The target is a Halobacterial output domain-containing protein from Halohasta, or possibly one domain of it. Its binding site spans a helical stretch, the loop that follows and a neighbouring strand.

Target sequence: MIEDLSPTPADSTGTQTHSFTPSADQSIDVSIIRAVASVSGVDPLSLEPRLYDVVDPDALKRLLNSASSEMRITFLFGVYEVSVTGDGHIFVRDDTTAVQ

The starting design is a minibinder of 83 residues: QNASFSSAPATITLPPGELDSERIFDSIYLIFARPGEVSAFARQIRELIKRNPSKRRRVLRIMRRIAKRYGDEYEFERFLREA

Folding the sequences together gives this model.
């Protein structure tokens, strides 16, 4: 089995999107870090790249404080596509699972 | 129609009713222009205006105020007019 791989049937689980509701007591940058760490299965303190190197967290917080729930920002965070809506919901698409 | 602002690695999509919100454009400016990318951002504003000509005055008024706030008004205007 391990060394005898047959062509698999069409895989219906292409891209998974994981959704997270941010805590009211937690800043959006921490919520994003925890969401991505949860999807990747690593300690948030060990997560690379750093969020700061990807997007300005203070500007992101200000944007989300100003926007309607219909606003959306999407960015790449390592191998993940992260989307945040104006009401603070976070969606993490695990692009490494797209090959499943 | 929604407006989009994009610079690697980010994209922001706004509903049409927010194209006259100075607070939102201020935050977008901080994300896309302030990291030394004023020229790239000015080109995105040109494209936004081309696709939304009826909003030209409103967007330019807002963006000029924002660029002045951050000390970039001359640079922004220069790149807004360039090719």
């Amino acid at each position: 089995m391990i060394e005898d791989l047959s062509p698999t049937p069409a895989d219906s689980t292409g891209t998974q999107t994981h959704s997270f509701t941010p805590s009211a007591d937690q800043s959006i940058d921490v919520s994003i870090i925890r969401a991505v760490a949860s999807v990747s299965g690593v300690d948030p303190l060990s997560l690379e790249p750093r969020l700061y190197d990807v997007v300005d967290p203070d500007a992101l917080k200000r944007l989300l404080n100003s926007a309607s729930s219909e606003m959306r920002i999407t960015f790449l965070f390592g191998v993940y596509e992260v989307s945040v809506t104006g009401d603070g919901h976070i969606f993490v698409r695990d692009d490494t699972t797209a090959v499943q | 129609q929604n407006a989009s602002f994009s610079s690697a690695p980010a994209t922001i999509t706004l509903p049409p009713g927010e194209l006259d919100s100075e607070r939102i454009f201020d935050s977008i400016y901080l994300i896309f222009a302030r990291p030394g990318e004023v020229s790239a951002f000015a080109r995105q504003i040109r494209e936004l205006i081309k696709r939304n000509p009826s909003k030209r005055r409103r967007v330019l008024r807002i963006m000029r105020r924002i660029a002045k706030r951050y000390g970039d008004e001359y640079e922004f205007e220069r790149f807004l007019r360039e090719a």

Binder T11 and T13 pair through their backbones with target T74 and R72, while the binder's first helix lies along target A59 to A67. All structures here are modelled, and every effect on binding comes from a calculation on the interface rather than an experiment. Each variant is made from, and compared with, the working design, the best one up to that point.

What does I31P do in the binder's first helix? Predicted affinity decreases. I31 rests against target A59 and L63, and with proline the complex can no longer be modelled with confidence. Proline offers less hydrophobic reach and lacks the backbone NH a helix uses, so it probably harms both packing and helix shape.

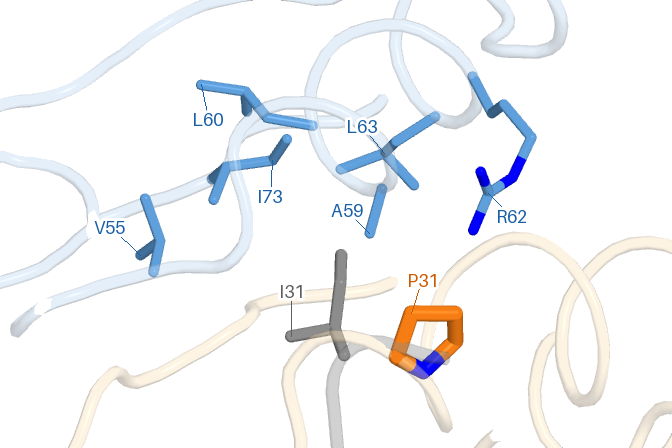
I31P near target A59 and L63, with the old side chain gray, the new one orange and target residues blue, as in the other close-ups. Throughout, dashed lines are the polar contacts of just the one model drawn; the description keeps to bonds found in a majority of the models.

How do A10E, R23Q and L30E fare together? The variant comes out behind in the prediction, with no reliable placement on the target. Beforehand, binder A10 grazes target T74 and F75, R23 grazes S66, and L30 covers A59. Putting a charge against that alanine could be costly, but the three effects cannot be separated.

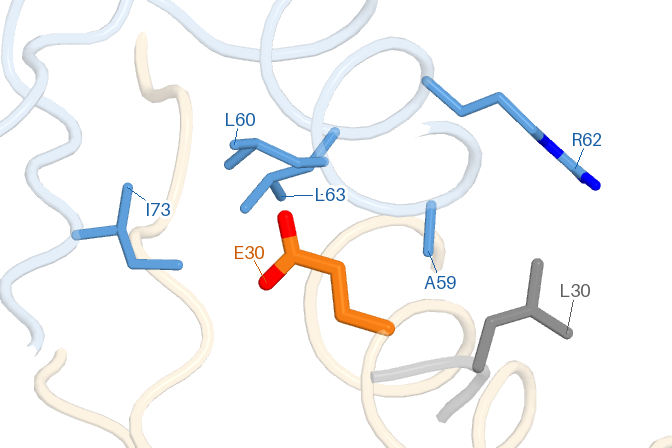
L30E near target A59 and L63, with the variant laid onto the earlier design's pose.

What happens with I12Q, on the binder's pairing strand? This is a poorer predicted binder, and its position on the target is uncertain. I12 sits among target L63, M71 and I73, all hydrophobic. Glutamine's amide would probably find few hydrogen-bond partners there to replace the water it gives up.

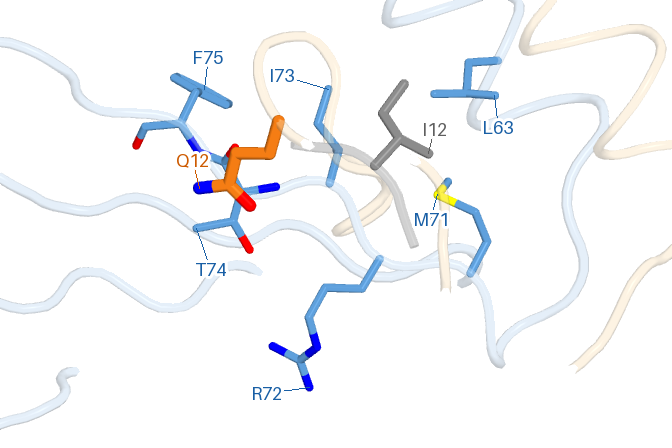
I12Q near target L63, M71 and I73, with the variant laid onto the earlier design's pose.

And A3F, in the loop at the binder's N-terminus? Predicted affinity increases, and F3 joins the working design. Neither side chain touches the target consistently. Elsewhere, binder A10 gains contact with target I73, and E18 with S68, so the effect may be indirect; the contacts do not show how it arises.

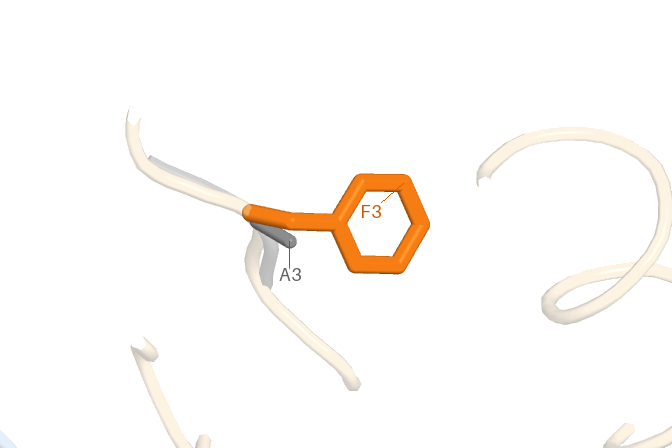
A3F, with no target residue close enough to be drawn.

What does an aromatic ring do in I12F? Predicted affinity is far lower. In place of isoleucine's fit against target L63, M71 and I73, the model finds no dependable arrangement. Phenylalanine is hydrophobic too, so the likely problem is a ring too large or rigid for the space.

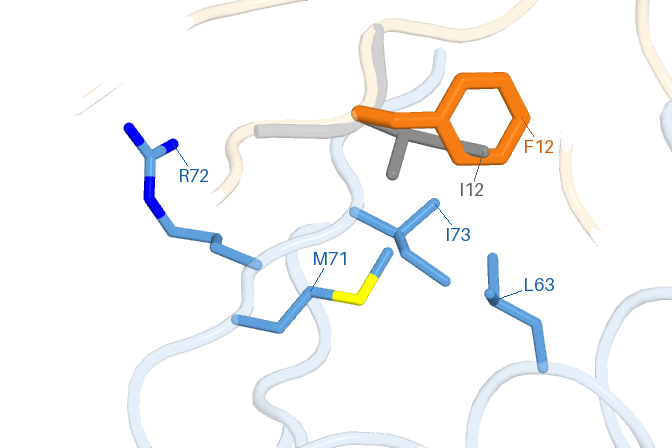
I12F beside target L63, M71 and I73.

How does E18D, in the loop before the first helix, compare? It comes out ahead in the prediction and is carried forward. Binder E18 touches target A67 and S68 and hydrogen-bonds to the backbone and side chain of S68. D18 gives up A67 but keeps the S68 interactions. A shorter, less flexible side chain may hold the same hydrogen bonds at a lower cost in lost motion.

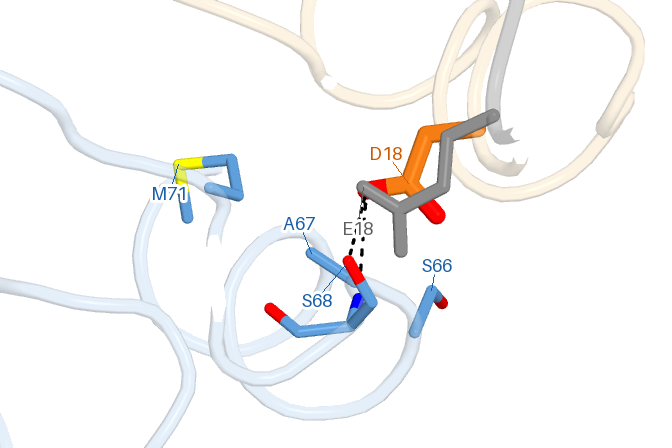
E18D beside target A67 and S68.

What about R23M, in the first helix? The mutation is predicted to be very harmful, and leaves the binding mode unresolved. Binder R23 only brushes target S66, which hardly explains so large a loss. This position may be exposed enough to suit a charged side chain better than a neutral one.

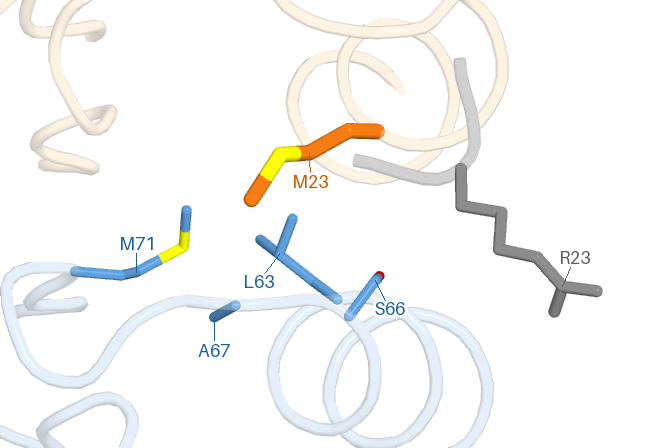
R23M near target S66 and A67.

How does S27N play out, a turn further along? Predicted affinity is lower. Binder S27 nestles against target R62 and L63 and hydrogen-bonds to the L63 backbone. N27 still touches both, but bonds to the R62 backbone and to S66 instead. Binder R23 gains contact with S66 while L30 loses A59, suggesting that the larger side chain shifts the helix.

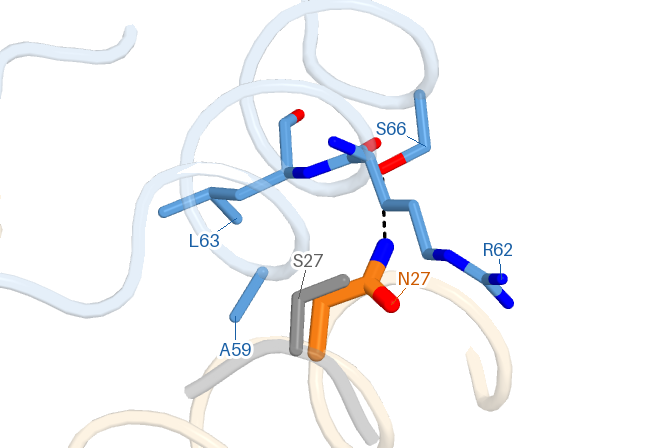
S27N among target R62, L63 and S66.

What is the effect of I31F? It gives a poorer predicted binder. In the working design, I31 meets target V55, A59 and L63; F31 trades V55 for L60. Binder S27 gains a hydrogen bond to S66 but loses R62 and its bond to the L63 backbone, and D18 loses its bond to the S68 backbone. The ring seems to fit only by unsettling other parts of the interface.

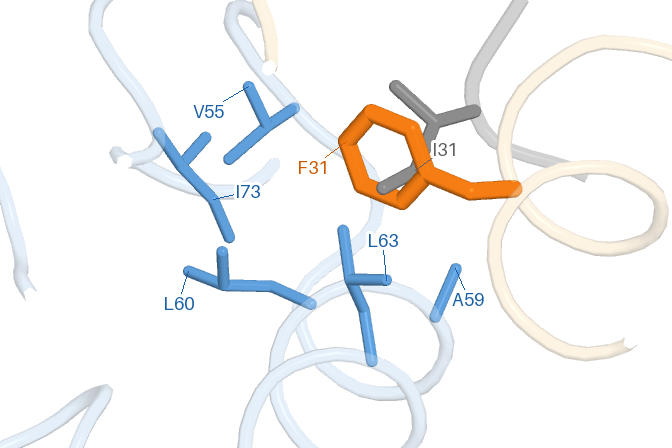
I31F among target V55, A59, L60 and L63.

Where does S27M leave the design? Far behind in the prediction, and without a trustworthy model of the complex. Methionine cannot replace serine's hydrogen bond to the target L63 backbone, and it is probably too long for the gap beside R62 and L63.

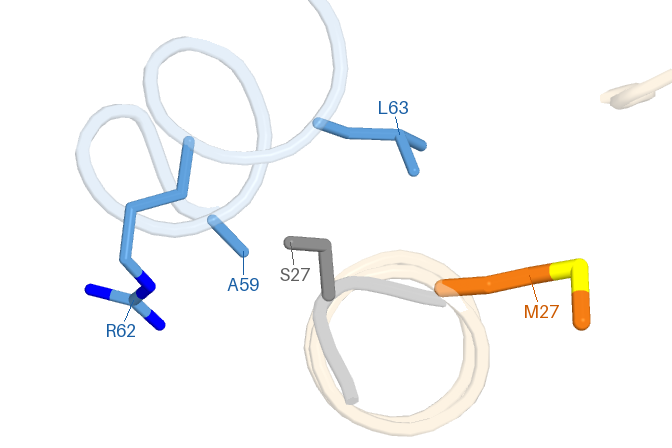
S27M near target R62 and L63.

What follows from combining D18E, R23M and I24M? Predicted affinity decreases sharply, and the binder has no well-defined placement. The mutations alter D18, which bonds to target S68, R23, which skims S66, and I24, which lies against S66 and A67. R23M alone already causes a large predicted loss, so this says little about methionine at position 24.

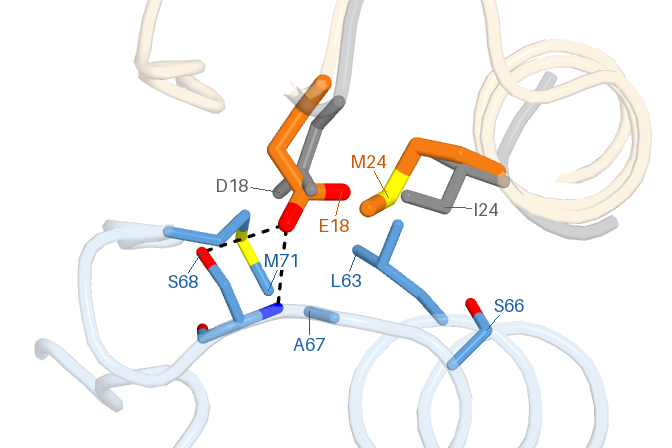
I24M and D18E near target S66, A67 and S68.

What does reversing a charge with R23E do? Predicted affinity is higher, and the working design takes on E23. Where arginine only brushes target S66, glutamate settles against it and forms a salt bridge with target R62. Binder P9 also gains a backbone hydrogen bond to L76. Offering R62 an opposite charge is the likely benefit.

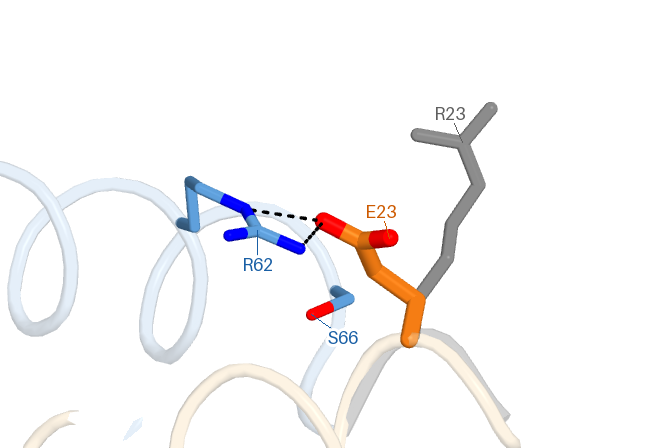
R23E beside target R62 and S66.

And lengthening an acid in the same helix, with D26E? The mutation is predicted to be harmless but no help, so D26 stays. Both acids form a salt bridge with target R62, and E26 also lies against it. However, binder E23 loses its own bridge to R62 and L30 loses A59, so gains and losses may cancel.

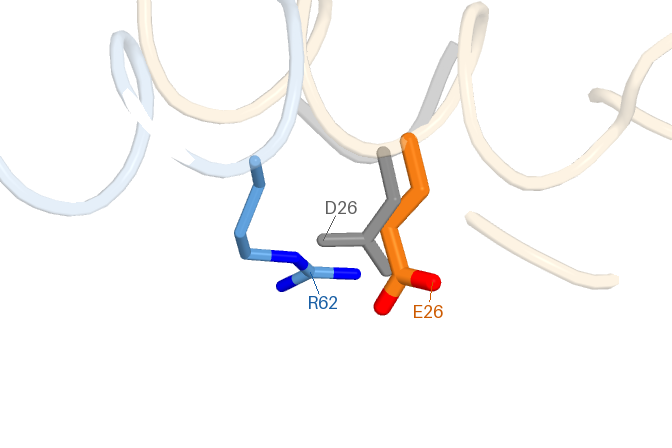
D26E beside target R62.

How do I12L, L14I and I24S fare as a set? They make a much poorer predicted binder. L12 keeps isoleucine's contacts with target L63, M71 and I73, but I14 only grazes M71, which L14 covers. S24 trades firm contact with S66 and A67 for a light touch on L63 and S66. Binder D18 gains M71 and I28 gains L63, while S27 loses R62. Looser packing at 14 and 24 is a plausible cause, though no mutation is isolated.

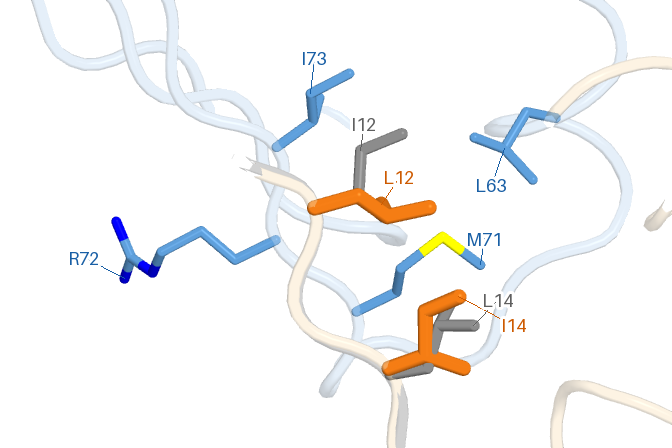
I12L and L14I near target L63, M71 and I73.

What comes of S4L, in the N-terminal loop? Predicted affinity decreases, and S4 stays. Neither serine nor leucine makes lasting contact with the target, so the contacts leave this result unexplained.

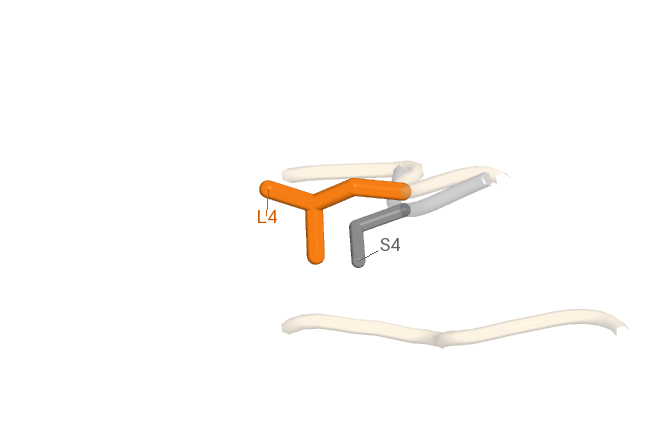
S4L, with no target residue close enough to be drawn.

What if an acid becomes an amide, as in E23Q? Predicted affinity is much lower. Binder E23 bridges to target R62 and rests on S66, whereas Q23 loses the bridge and only skims S66. The side chains are nearly the same shape, which points to the negative charge as the useful feature.

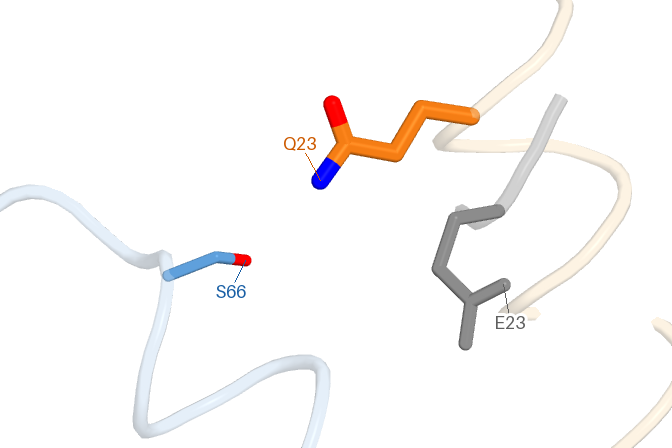
E23Q near target S66, with the old binder laid onto the new pose.

How does the smaller side chain of I12V compare? Predicted affinity is essentially unchanged, and the working design keeps I12. Valine reaches the same target residues, L63, M71 and I73, and binder D26 gains closer contact with R62. Like isoleucine, valine is hydrophobic and branched next to the backbone, a shape that suits a strand and apparently this pocket.

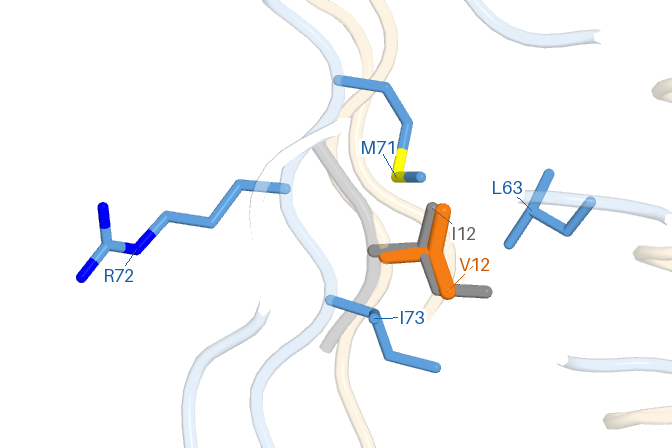
I12V among target L63, M71 and I73.

What do T13V, G17E and P35R do together? The variant is a better predicted binder and becomes the working design. On the strand, V13 keeps threonine's backbone pairing with target R72 and adds packing against it. G17 in the loop and P35 in the first helix have no steady partners, but E17 touches target S68, albeit near the like-charged E70. R35 lies against V54 and hydrogen-bonds to the backbones of V54 and L76.

Elsewhere, binder D18 gains target A67, I28 gains L63 and I31 gains L60, while P9 loses its bond to L76, I12 loses L63 and E23 loses S66. Arginine's long reach may extend the interface usefully, but none of the three mutations can be credited alone.

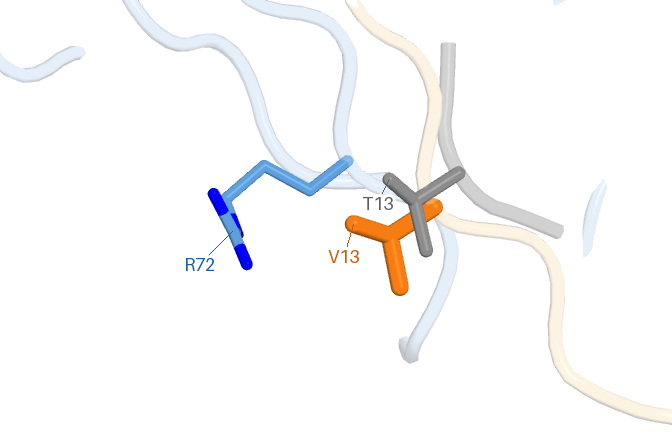
T13V beside target R72.

What does a branched side chain do in S27I? It comes out far behind in the prediction. I27 keeps serine's contacts with target R62 and L63 and adds A59. Binder P9 and I12 regain L76 and L63, but A10 loses F75, L14 loses M71 and I28 loses L63. As with asparagine and methionine, extra bulk here probably disturbs how the binder sits.

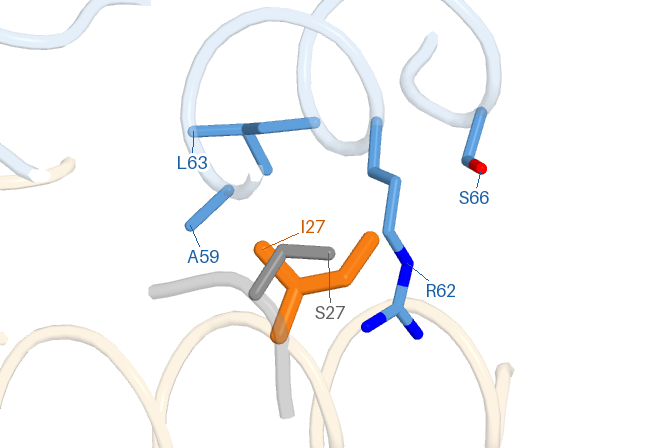
S27I among target A59, R62 and L63.

The best design overall carries A3F, T13V, G17E, E18D, R23E and P35R. Its predicted affinity is far higher than that of the start, and its interface is modelled with confidence.

Final sequence: QNFSFSSAPATIVLPPEDLDSEEIFDSIYLIFARRGEVSAFARQIRELIKRNPSKRRRVLRIMRRIAKRYGDEYEFERFLREA

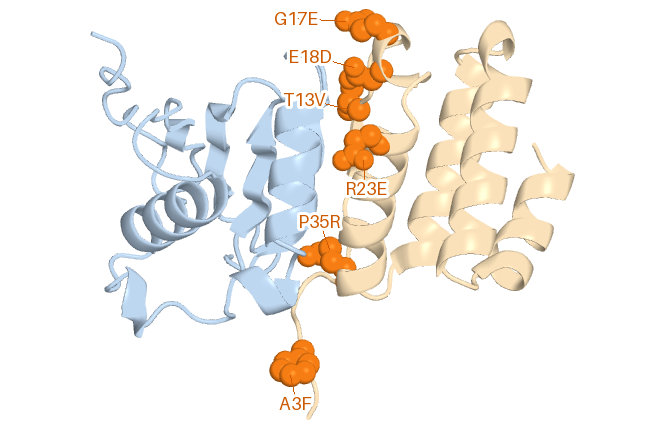
The final complex, with the target pale blue, the binder pale orange and the side chains that differ from the start as orange spheres.

So what does this target want from a binder? The predictions favor a strand whose positions 11 and 13 pair with target T74 and R72, with isoleucine or valine at 12 facing M71 and I73. In the following loop, they favor aspartate at 18 bonding to target S68. Along the helix, they favor glutamate at 23 and either acid at 26 for target R62, a small serine at 27, and isoleucine at 31 against the hydrophobic patch around A59.

Binder L14 on target M71, I24 on S66 and A67, and L30 on A59 complete the packing, while R34 forms a salt bridge with D56 and R35 reaches the V54 and L76 backbones; none of these is tested alone. F3 is favored for reasons that remain unclear. The predictions argue against glutamine or phenylalanine at 12, neutral methionine or glutamine at 23, larger side chains at 27, proline or phenylalanine at 31, and leucine at 4.